Student: The target is a PaaI family thioesterase from Gammaproteobacteria, possibly one domain of it.
Target sequence: MLPAIHGGVVGGFMEQAAALHLIAKMPQPVVPKTKNFSLDYLRPTRLRDTFAQCTLTRQGRQVANVSISAWQESRDTPCAIARAHFLIPEA
Starting binder, a 94-residue minibinder: QRSRENLLNLLADLREGPATLTISLSLDDDGDFVFTMTIESDDGDTLEFSVSAPRAPFAAAGEDGDDDDDGTYEIDTDDIARAFVRALEAARSQ

Structure prediction before any mutation:
Amino acid sequence: MLPAIHGGVVGGFMEQAAALHLIAKMPQPVVPKTKNFSLDYLRPTRLRDTFAQCTLTRQGRQVANVSISAWQESRDTPCAIARAHFLIPEA
Amino acid sequence: QRSRENLLNLLADLREGPATLTISLSLDDDGDFVFTMTIESDDGDTLEFSVSAPRAPFAAAGEDGDDDDDGTYEIDTDDIARAFVRALEAARSQ
């Protein structure tokens, strides 16, 4: 990717965003463990502030699935989308 | 205090749906990546948490970004997640 944020940084950012989103919604917060993470790059990411919003698409007792959309200029034109599956340790 | 009460109210709103949560990635003055969690209610109250992340293998200056040696995105974020959990626990413990 030319004049861009490194692809590893974008992926790490989106995985972390998903984890933080899940933690923020927990009644008793614990650090979830990522089991699966898949990422699709849609547009080049420039060296700029990058934003993400997440949707909790499934929550069981010990598992959670989160969808992530990342953008730089407009939420309508995401630069990447991802899905993450987490294991939630016993509280 | 007032900050802690505001945090707890916004977290409740987020769980019940009226608040939105946005995560952002930016650079601080020292050039480190910063993750910021912003929770905003539908009436405009906001709260931000920020945690610095280790700088990924990123060439921010000059022409270093033209090197084609990017294929790895392993970022260990456990320290970031633990810091956030501690902040939430501190806010709830009083």
């Amino acid at each position: 990717m030319l004049p861009a944020i490194h692809g590893g940084v974008v992926g790490g950012f989106m995985e972390q965003a998903a984890a933080l989103h899940l933690i923020a919604k927990m009644p008793q917060p614990v650090v979830p463990k990522t089991k699966n993470f898949s990422l699709d790059y849609l547009r080049p990411t420039r060296l700029r502030d990058t934003f993400a919003q997440c949707t909790l698409t499934r929550q069981g007792r010990q598992v959670a699935n989160v969808s992530i959309s990342a953008w730089q200029e407009s939420r309508d034109t995401p630069c990447a989308i991802a899905r993450a599956h987490f294991l939630i340790p016993e509280a | 205090q007032r900050s802690r009460e505001n945090l707890l109210n916004l977290l409740a709103d987020l769980r019940e749906g009226p608040a939105t949560l946005t995560i952002s990635l930016s650079l601080d003055d020292d050039g480190d990546f910063v993750f910021t969690m912003t929770i905003e209610s539908d009436d405009g109250d906001t709260l931000e948490f920020s945690v610095s992340a280790p700088r990924a293998p990123f060439a921010a200056a000059g022409e270093d970004g033209d090197d084609d040696d990017d294929g790895t995105y392993e970022i260990d974020t456990d320290d970031i997640a633990r810091a956030f959990v501690r902040a939430l626990e501190a806010a709830r413990s009083q």
Every structure and every binding outcome here is computed by a model, not measured in a lab. The first variant is Asp66Pro + Ile80Val, one edit in a loop and one on the binder's helix 2. Tighter or looser binding?

Tutor: Neither, really, by the prediction, so the working design stays as it is. Binder Ile80 lies against the target's Gln16, and Val80 does the same while also reaching Leu20. Residue 66 has no steady target contact before or after. Elsewhere, the binder's Ile75 loses its touch on Val9. Isoleucine and valine are both greasy and close in size, which may be why so little changes.

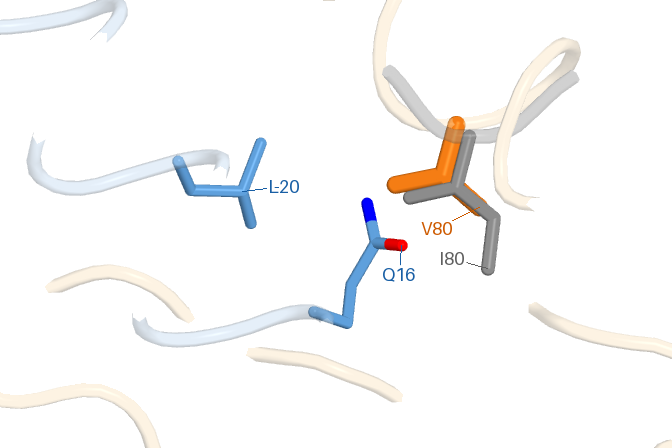
Close-up of Ile80Val, with the old side chain in gray, the new one in orange and the target's Gln16 and Leu20 in blue. The close-ups each come from a single predicted structure, whose polar contacts are dashed; the text follows the consensus of the predictions, so the two can differ.

Student: Next is Leu11Phe + Phe58Asn + Asp69Phe + Arg82Ala: helix 1, two loop positions and helix 2. Would that make the binder better?

Tutor: Probably not; the predicted binding looks unchanged, and the working design stays. Phe58 starts out against the target's Ile5 and Leu47, and Asn58 holds neither. Position 11 keeps its contact with Ala24, position 82 only grazes Val31 either way, and position 69 touches nothing steadily. The binder's Leu21 picks up His21. Losing Phe58's greasy contacts seems either cheap or offset by something else; the group can't say which.

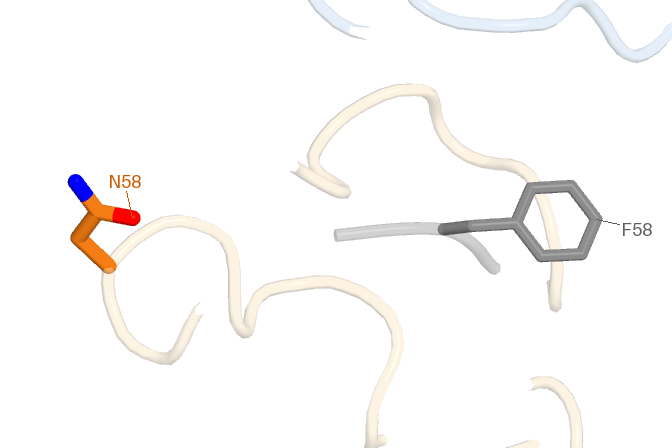
Close-up of Phe58Asn, with the old binder laid onto the new pose; no target residue is close enough to be drawn.

Student: Now Leu14Met + Phe35Met + Pro57Phe + Arg92Gln, touching helix 1, strand 2, a loop and the far end of helix 2. Does it improve complementarity at the interface with the target?

Tutor: No, predicted binding is unchanged, and the working design stays. Met14 settles against the target's Ala24 and Lys25, which Leu14 only skims, and its backbone hydrogen-bonds to Lys25. Met35 keeps Phe35's contacts with Phe13 and Gln16. Against that, Arg92's side chain gives up a hydrogen bond to the backbone of Pro27 and its packing on Pro29, since Gln92 merely brushes both. The binder's Leu88 also loses Ile23. Position 57 has no steady contact. Gains and losses may simply cancel.

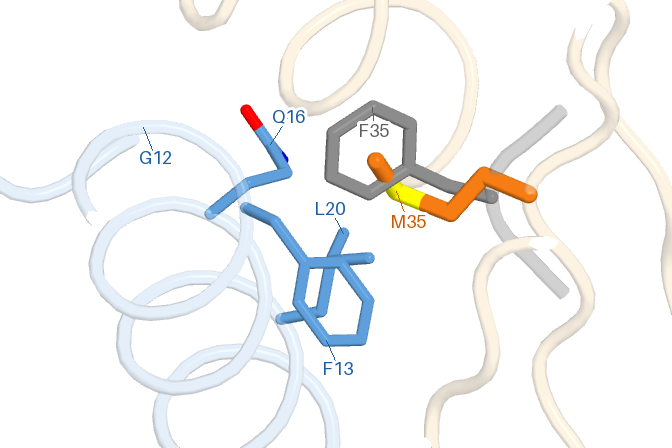
Close-up of Phe35Met beside the target's Gly12, Phe13, Gln16 and Leu20.

Student: Ile23Thr + Thr77Met: one edit in the middle of strand 1, one on helix 2. Tighter or looser?

Tutor: Tighter, by the prediction, and both edits are carried forward. Thr23 keeps everything Ile23 has: contact with the target's Phe13 and Ala17, and backbone pairing with Ala52. At position 77, threonine both touches and hydrogen-bonds to Gln16, while methionine only touches it. The binder's Phe35 gains Leu20. These contacts don't really explain the improvement, and neither edit can claim it alone.

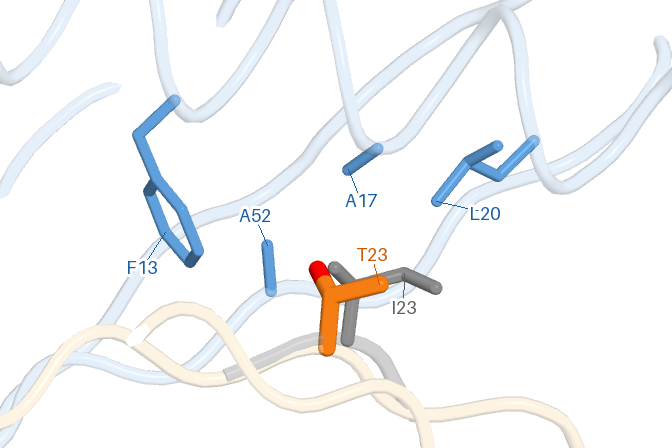
Close-up of Ile23Thr beside the target's Phe13, Ala17, Leu20 and Ala52.

Student: From there, Asn9Lys + Leu14Ala + Met77Ala + Val85Ile, with two edits on each helix. Would this make the binder better?

Tutor: Probably, yes; the model ranks it higher, and all four edits are kept. Ile85 holds the same target residues as Val85: Ile23, Pro29, Val30 and Val31. Ala14 trades Leu14's packing on Lys25 for a backbone hydrogen bond to it, and Ala77 likewise swaps packing on Gln16 for a backbone hydrogen bond. Lys9 has no steady contact, and the binder's Phe49 gains Leu20. Isoleucine's extra carbon may fill the greasy spot at 85 a little better, but the edits aren't separated.

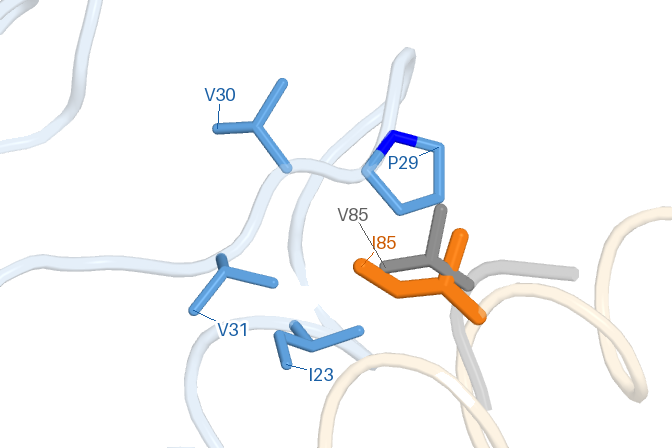
Close-up of Val85Ile beside the target's Ile23, Pro29, Val30 and Val31.

Student: Ala14Trp + Thr22Arg + Phe35Tyr + Phe84Lys spreads over both helices and both strands. Does it improve complementarity?

Tutor: No, predicted binding worsens by a wide margin, and the working design stays. The model can't place this variant reliably, so there are no new contacts to read. What is at stake is clear, though. Phe84 sits among the target's Leu20, Ile23 and Ala24; Phe35 touches Phe13, Gln16 and Leu20; Thr22 hydrogen-bonds to Gln53 and lies against it and Phe51; Ala14's backbone bonds to Lys25. A charged lysine in Phe84's greasy surroundings is a likely problem, though not a proven one.

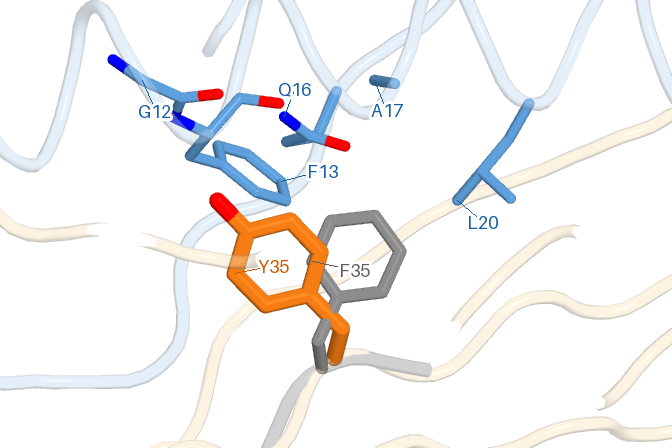
Close-up of Phe35Tyr beside the target's Gly12, Phe13, Gln16, Ala17 and Leu20.

Student: Leu7Arg + Ala77Met, one edit on each helix, the second putting methionine back at 77. Tighter or looser?

Tutor: Tighter, as modelled, and both edits are carried forward. Met77 now lies against the target's Glu15 and Gln16 and keeps the backbone hydrogen bond to Gln16. Arg7 has no steady contact. Elsewhere, the binder's Leu88 gains Ile23 and Arg92's side chain bonds to the backbone of Met26 and Pro27, while Phe35, Phe49 and Ile80 all let go of Leu20. Methionine's longer side chain plausibly helps by reaching more than alanine's. Still, the reverse edit also came in a group that improved, so position 77 remains uncertain.

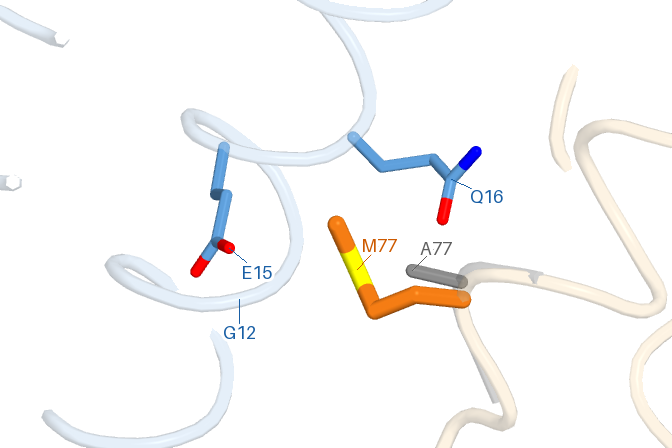
Close-up of Ala77Met beside the target's Gly12, Glu15 and Gln16.

Student: Ala14Asn + Thr23Tyr + Phe35Tyr + Arg92Leu, on helix 1, strands 1 and 2, and helix 2. Would it make the binder better?

Tutor: Probably not; it looks worse in the prediction, and the working design stays. Tyr23 gains plenty: it keeps Thr23's contacts, adds Leu20, His21 and Cys54, and hydrogen-bonds to His21. But Arg92's side chain was bonding to the backbone of Ala24, Met26 and Pro27, and Leu92 touches nothing steadily. The binder's Thr22 also loses Phe51 and Gln53, and Met37 trades Leu20 for Ala24. Positions 14 and 35 keep their contacts. Leucine's side chain can't hydrogen-bond, which may be part of the cost.

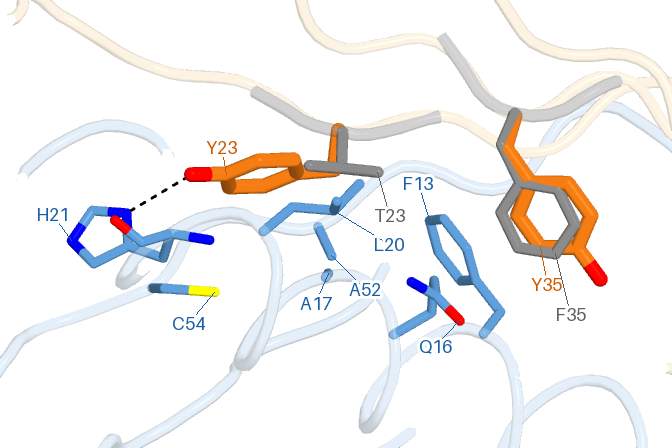
Close-up of Thr23Tyr and Phe35Tyr beside the target's Phe13, Gln16, Ala17, Leu20, His21, Ala52 and Cys54.

Student: Gly17Ala + Phe33Met + Tyr73Asp + Asp78Glu: a loop, strand 2, another loop and helix 2. Does this improve complementarity?

Tutor: No, binding is predicted to worsen, and the working design stays. Phe33 and Tyr73 both rest on the target's Val9; Met33 only skims it and Asp73 misses it. Glu78 does press on Val31, which Asp78 just grazes, but the binder's Ile85 loses that same residue. Position 17 drops a marginal touch on Lys25. A small, charged aspartate is a poor stand-in for an aromatic ring beside a valine, which may contribute.

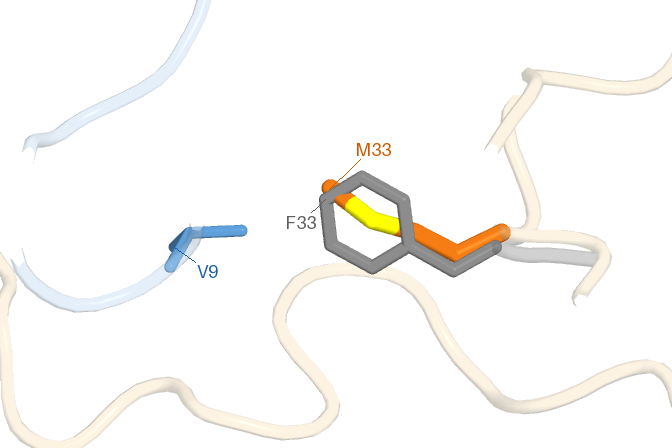
Close-up of Phe33Met beside the target's Val9.

Student: A single edit now, Glu63Leu, in a loop. Tighter or looser?

Tutor: Neither, really, according to the model, so the working design stays. Glu63 has no steady target contact, and Leu63 only skims His6. With so little contact either way, the side chain here probably matters little.

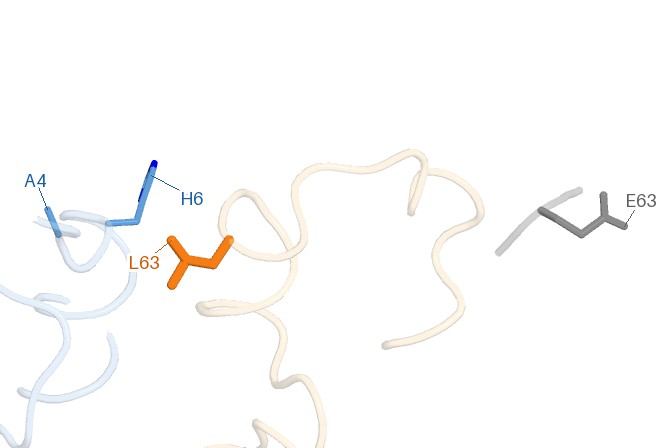
Close-up of Glu63Leu, with the old binder laid onto the new pose, near the target's Ala4 and His6.

Student: Another single edit: Arg15Ile on helix 1. Would it make the binder better?

Tutor: Probably, yes; predicted binding improves, and Ile15 is carried forward. Both side chains lie against the target's Lys25 and Pro27, so the contact list is the same. The character of the contact differs: arginine puts a positive charge beside a positively charged lysine, and isoleucine removes that likely repulsion. Since nothing else changes, the predicted gain belongs to this edit.

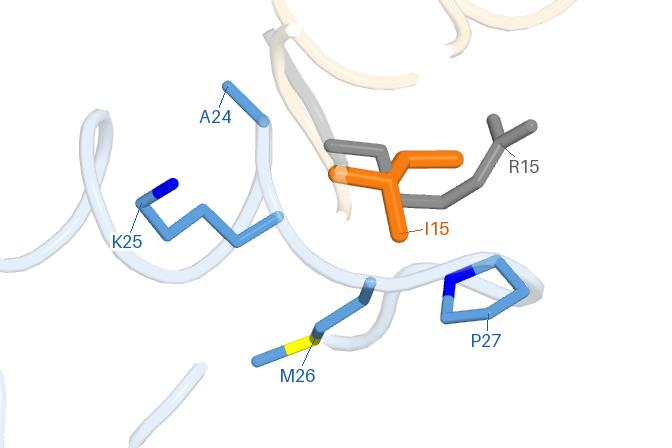
Close-up of Arg15Ile beside the target's Ala24, Lys25, Met26 and Pro27.

Student: Thr23Leu + Ala81Asn, strand 1 and helix 2. Does it improve complementarity?

Tutor: No, binding worsens greatly in the prediction, and the working design stays. Leu23 keeps Thr23's contacts, including the backbone pairing with Ala52, and adds Gln16 and Leu20. Ala81 sits against Val31, whereas Asn81 just grazes Val31, Gln16 and Leu20. The binder's Met77 gains Gly12 but loses its backbone bond to Gln16, Ile15 loses Pro27, and Phe84 loses Ile23. Polar asparagine may suit the greasy surroundings of 81 badly, but the two edits aren't separated.

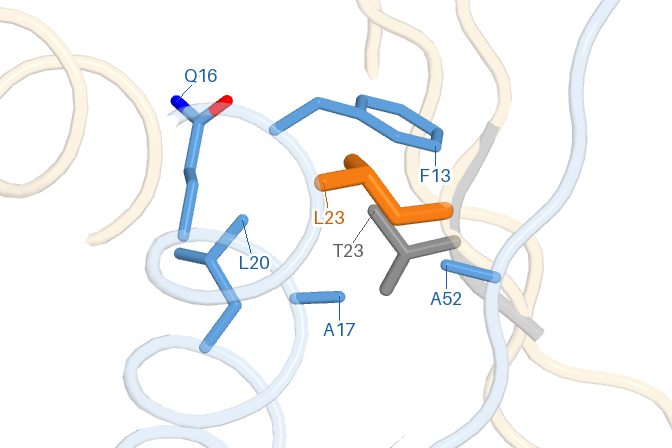
Close-up of Thr23Leu beside the target's Phe13, Gln16, Ala17, Leu20 and Ala52.

Student: Gly62Val + Glu89Leu, a loop and helix 2. Tighter or looser?

Tutor: Neither, really, as computed; the working design stays. Glu89 and Leu89 both lie against the target's Pro29, and Val62 only grazes His6, where Gly62 has no steady contact. The binder's Phe58 gains Val9 and Gly12, with no visible benefit. Position 89 seems to tolerate either a charged or a greasy side chain.

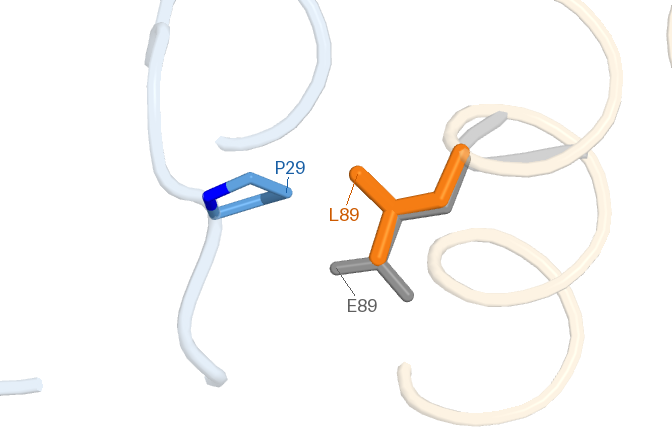
Close-up of Glu89Leu beside the target's Pro29.

Student: Ser24Ile + Leu25Ile + Ser26Arg + Phe33Lys: three neighbours on strand 1 and one residue on strand 2. Would it make the binder better?

Tutor: Probably not; it looks far worse to the model, and the working design stays. Again the new pose is too uncertain to interpret. In the working design, Leu25 touches the target's Phe13 and pairs backbone to backbone with Thr50, Ser24 lies against Phe51, and Ser26 skims Asp49. Phe33 currently has no steady contact. With four edits and no dependable pose, the contacts can't say which change does the damage.

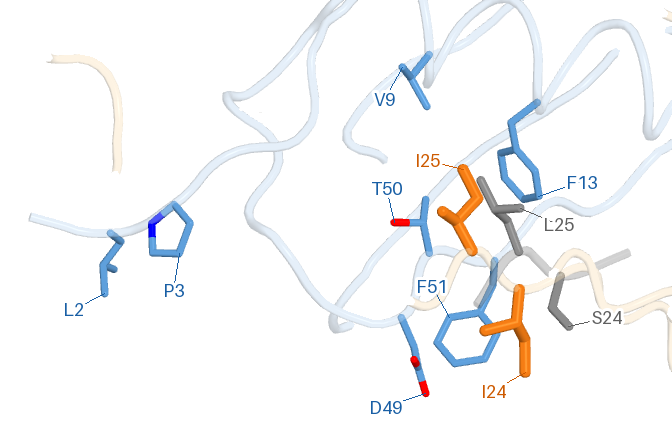
Close-up of Ser24Ile and Leu25Ile beside the target's Leu2, Pro3, Val9, Phe13, Asp49, Thr50 and Phe51.

Student: Phe84Leu alone, on helix 2. Does it improve complementarity?

Tutor: No, predicted binding worsens sharply, and the working design stays. Phe84 touches the target's Leu20, Ile23 and Ala24; Leu84 keeps the first two and loses Ala24. On helix 1, Ala14 loses its backbone bond to Lys25, and Ile15 loses both Lys25 and Pro27. New touches from Phe58 to His6 and Ile80 to Leu20 don't compensate. Leucine is greasy too, so the likely shortfall is size. This edit stands alone, so the predicted loss is its own.

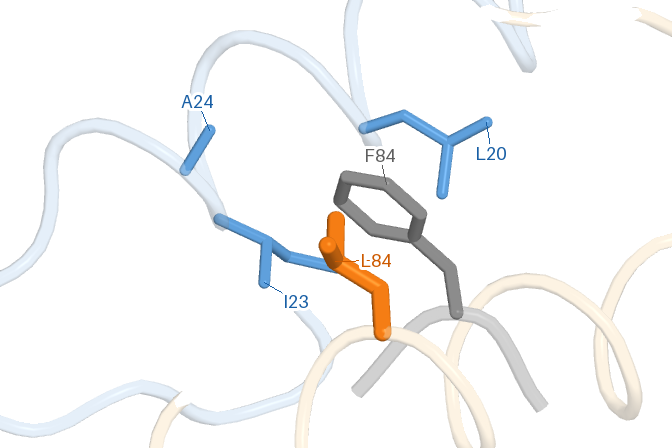
Close-up of Phe84Leu beside the target's Leu20, Ile23 and Ala24.

Student: Ala14Ile + Leu25Phe, helix 1 and strand 1. Tighter or looser?

Tutor: Looser, by a large predicted margin, so the working design stays. Yet contacts are gained: Ile14 packs against the target's Ala24 and Lys25 and keeps the backbone bond to Lys25, while Phe25 adds Val9 and Thr50 to Phe13 and keeps its pairing with Thr50. The contact list doesn't explain the drop. Both new side chains are bulkier, so crowding is a possible reason.

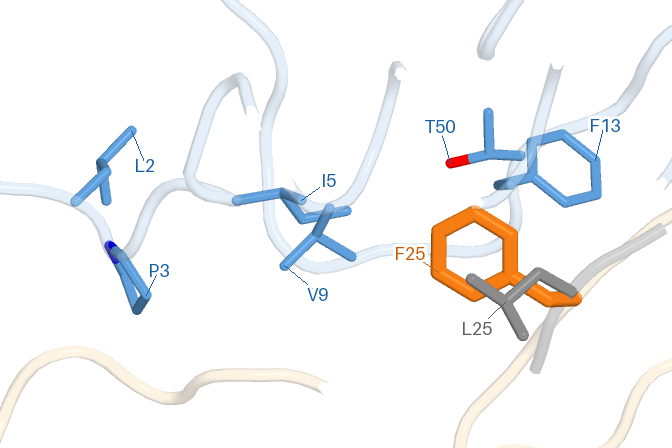
Close-up of Leu25Phe beside the target's Leu2, Pro3, Ile5, Val9, Phe13 and Thr50.

Student: Leu21Phe + Ile85Val, strand 1 and helix 2. Would it make the binder better?

Tutor: Probably not; it is predicted to be worse, and the working design stays. Phe21 keeps the target's His21 and Lys25 and adds Ala24. Val85 holds Ile23 and Pro29 but drops Val30 and Val31, perhaps because it is smaller. The binder's Thr22 loses Trp71, while Met77 gains Gly12 and Leu88 gains Pro29. The blame can't be divided between the two edits.

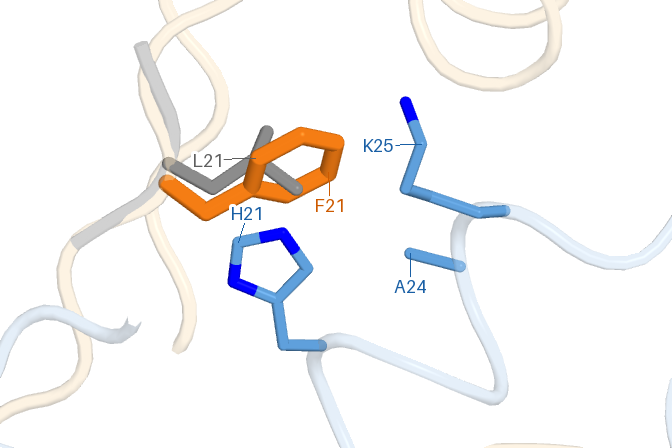
Close-up of Leu21Phe beside the target's His21, Ala24 and Lys25.

Student: That is the last variant. Which design stands as the overall best?

Tutor: The one carrying Leu7Arg, Asn9Lys, Leu14Ala, Arg15Ile, Ile23Thr, Thr77Met and Val85Ile, which is predicted to bind far better than the start.
Final design: QRSRENRLKLLADAIEGPATLTTSLSLDDDGDFVFTMTIESDDGDTLEFSVSAPRAPFAAAGEDGDDDDDGTYEIDMDDIARAFIRALEAARSQ

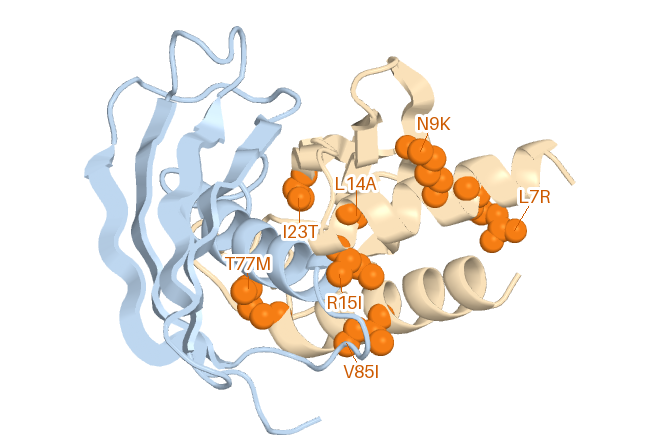
The whole final complex, with the target in pale blue, the binder in pale orange and the side chains that differ from the start as orange spheres.

Student: So what does this target want from a binder?

Tutor: The predictions favor a greasy helix 2 against the target's Leu20, Ile23, Ala24 and the Pro29 to Val31 loop. Phe84 is the clearest case: leucine alone costs a lot, and lysine appears in a group that fails badly. Isoleucine at 85 looks better than valine, and small Ala81 better than asparagine, though only in mixed variants. Arg92 is worth keeping for its side-chain bonds to the target's backbone, but the evidence is mixed: glutamine came in a neutral group, leucine in a worse one.

On helix 1, the firm lesson is a greasy, uncharged residue at 15, beside the target's Lys25. Alanine at 14 is favored more tentatively; tryptophan, asparagine and isoleucine all appear in losing groups.

Strand 1 pairs with the target's Thr50 and Ala52. Thr23 and Leu25 are the safest choices there, since larger side chains at 23 and either isoleucine or phenylalanine at 25 came only in losing company. Methionine at 77 looks good but unproven.

Avoid putting charge into greasy contacts, and don't count contacts as success: several variants gain them and are still predicted to bind worse. Loop positions such as 63, with little contact, offer little to win.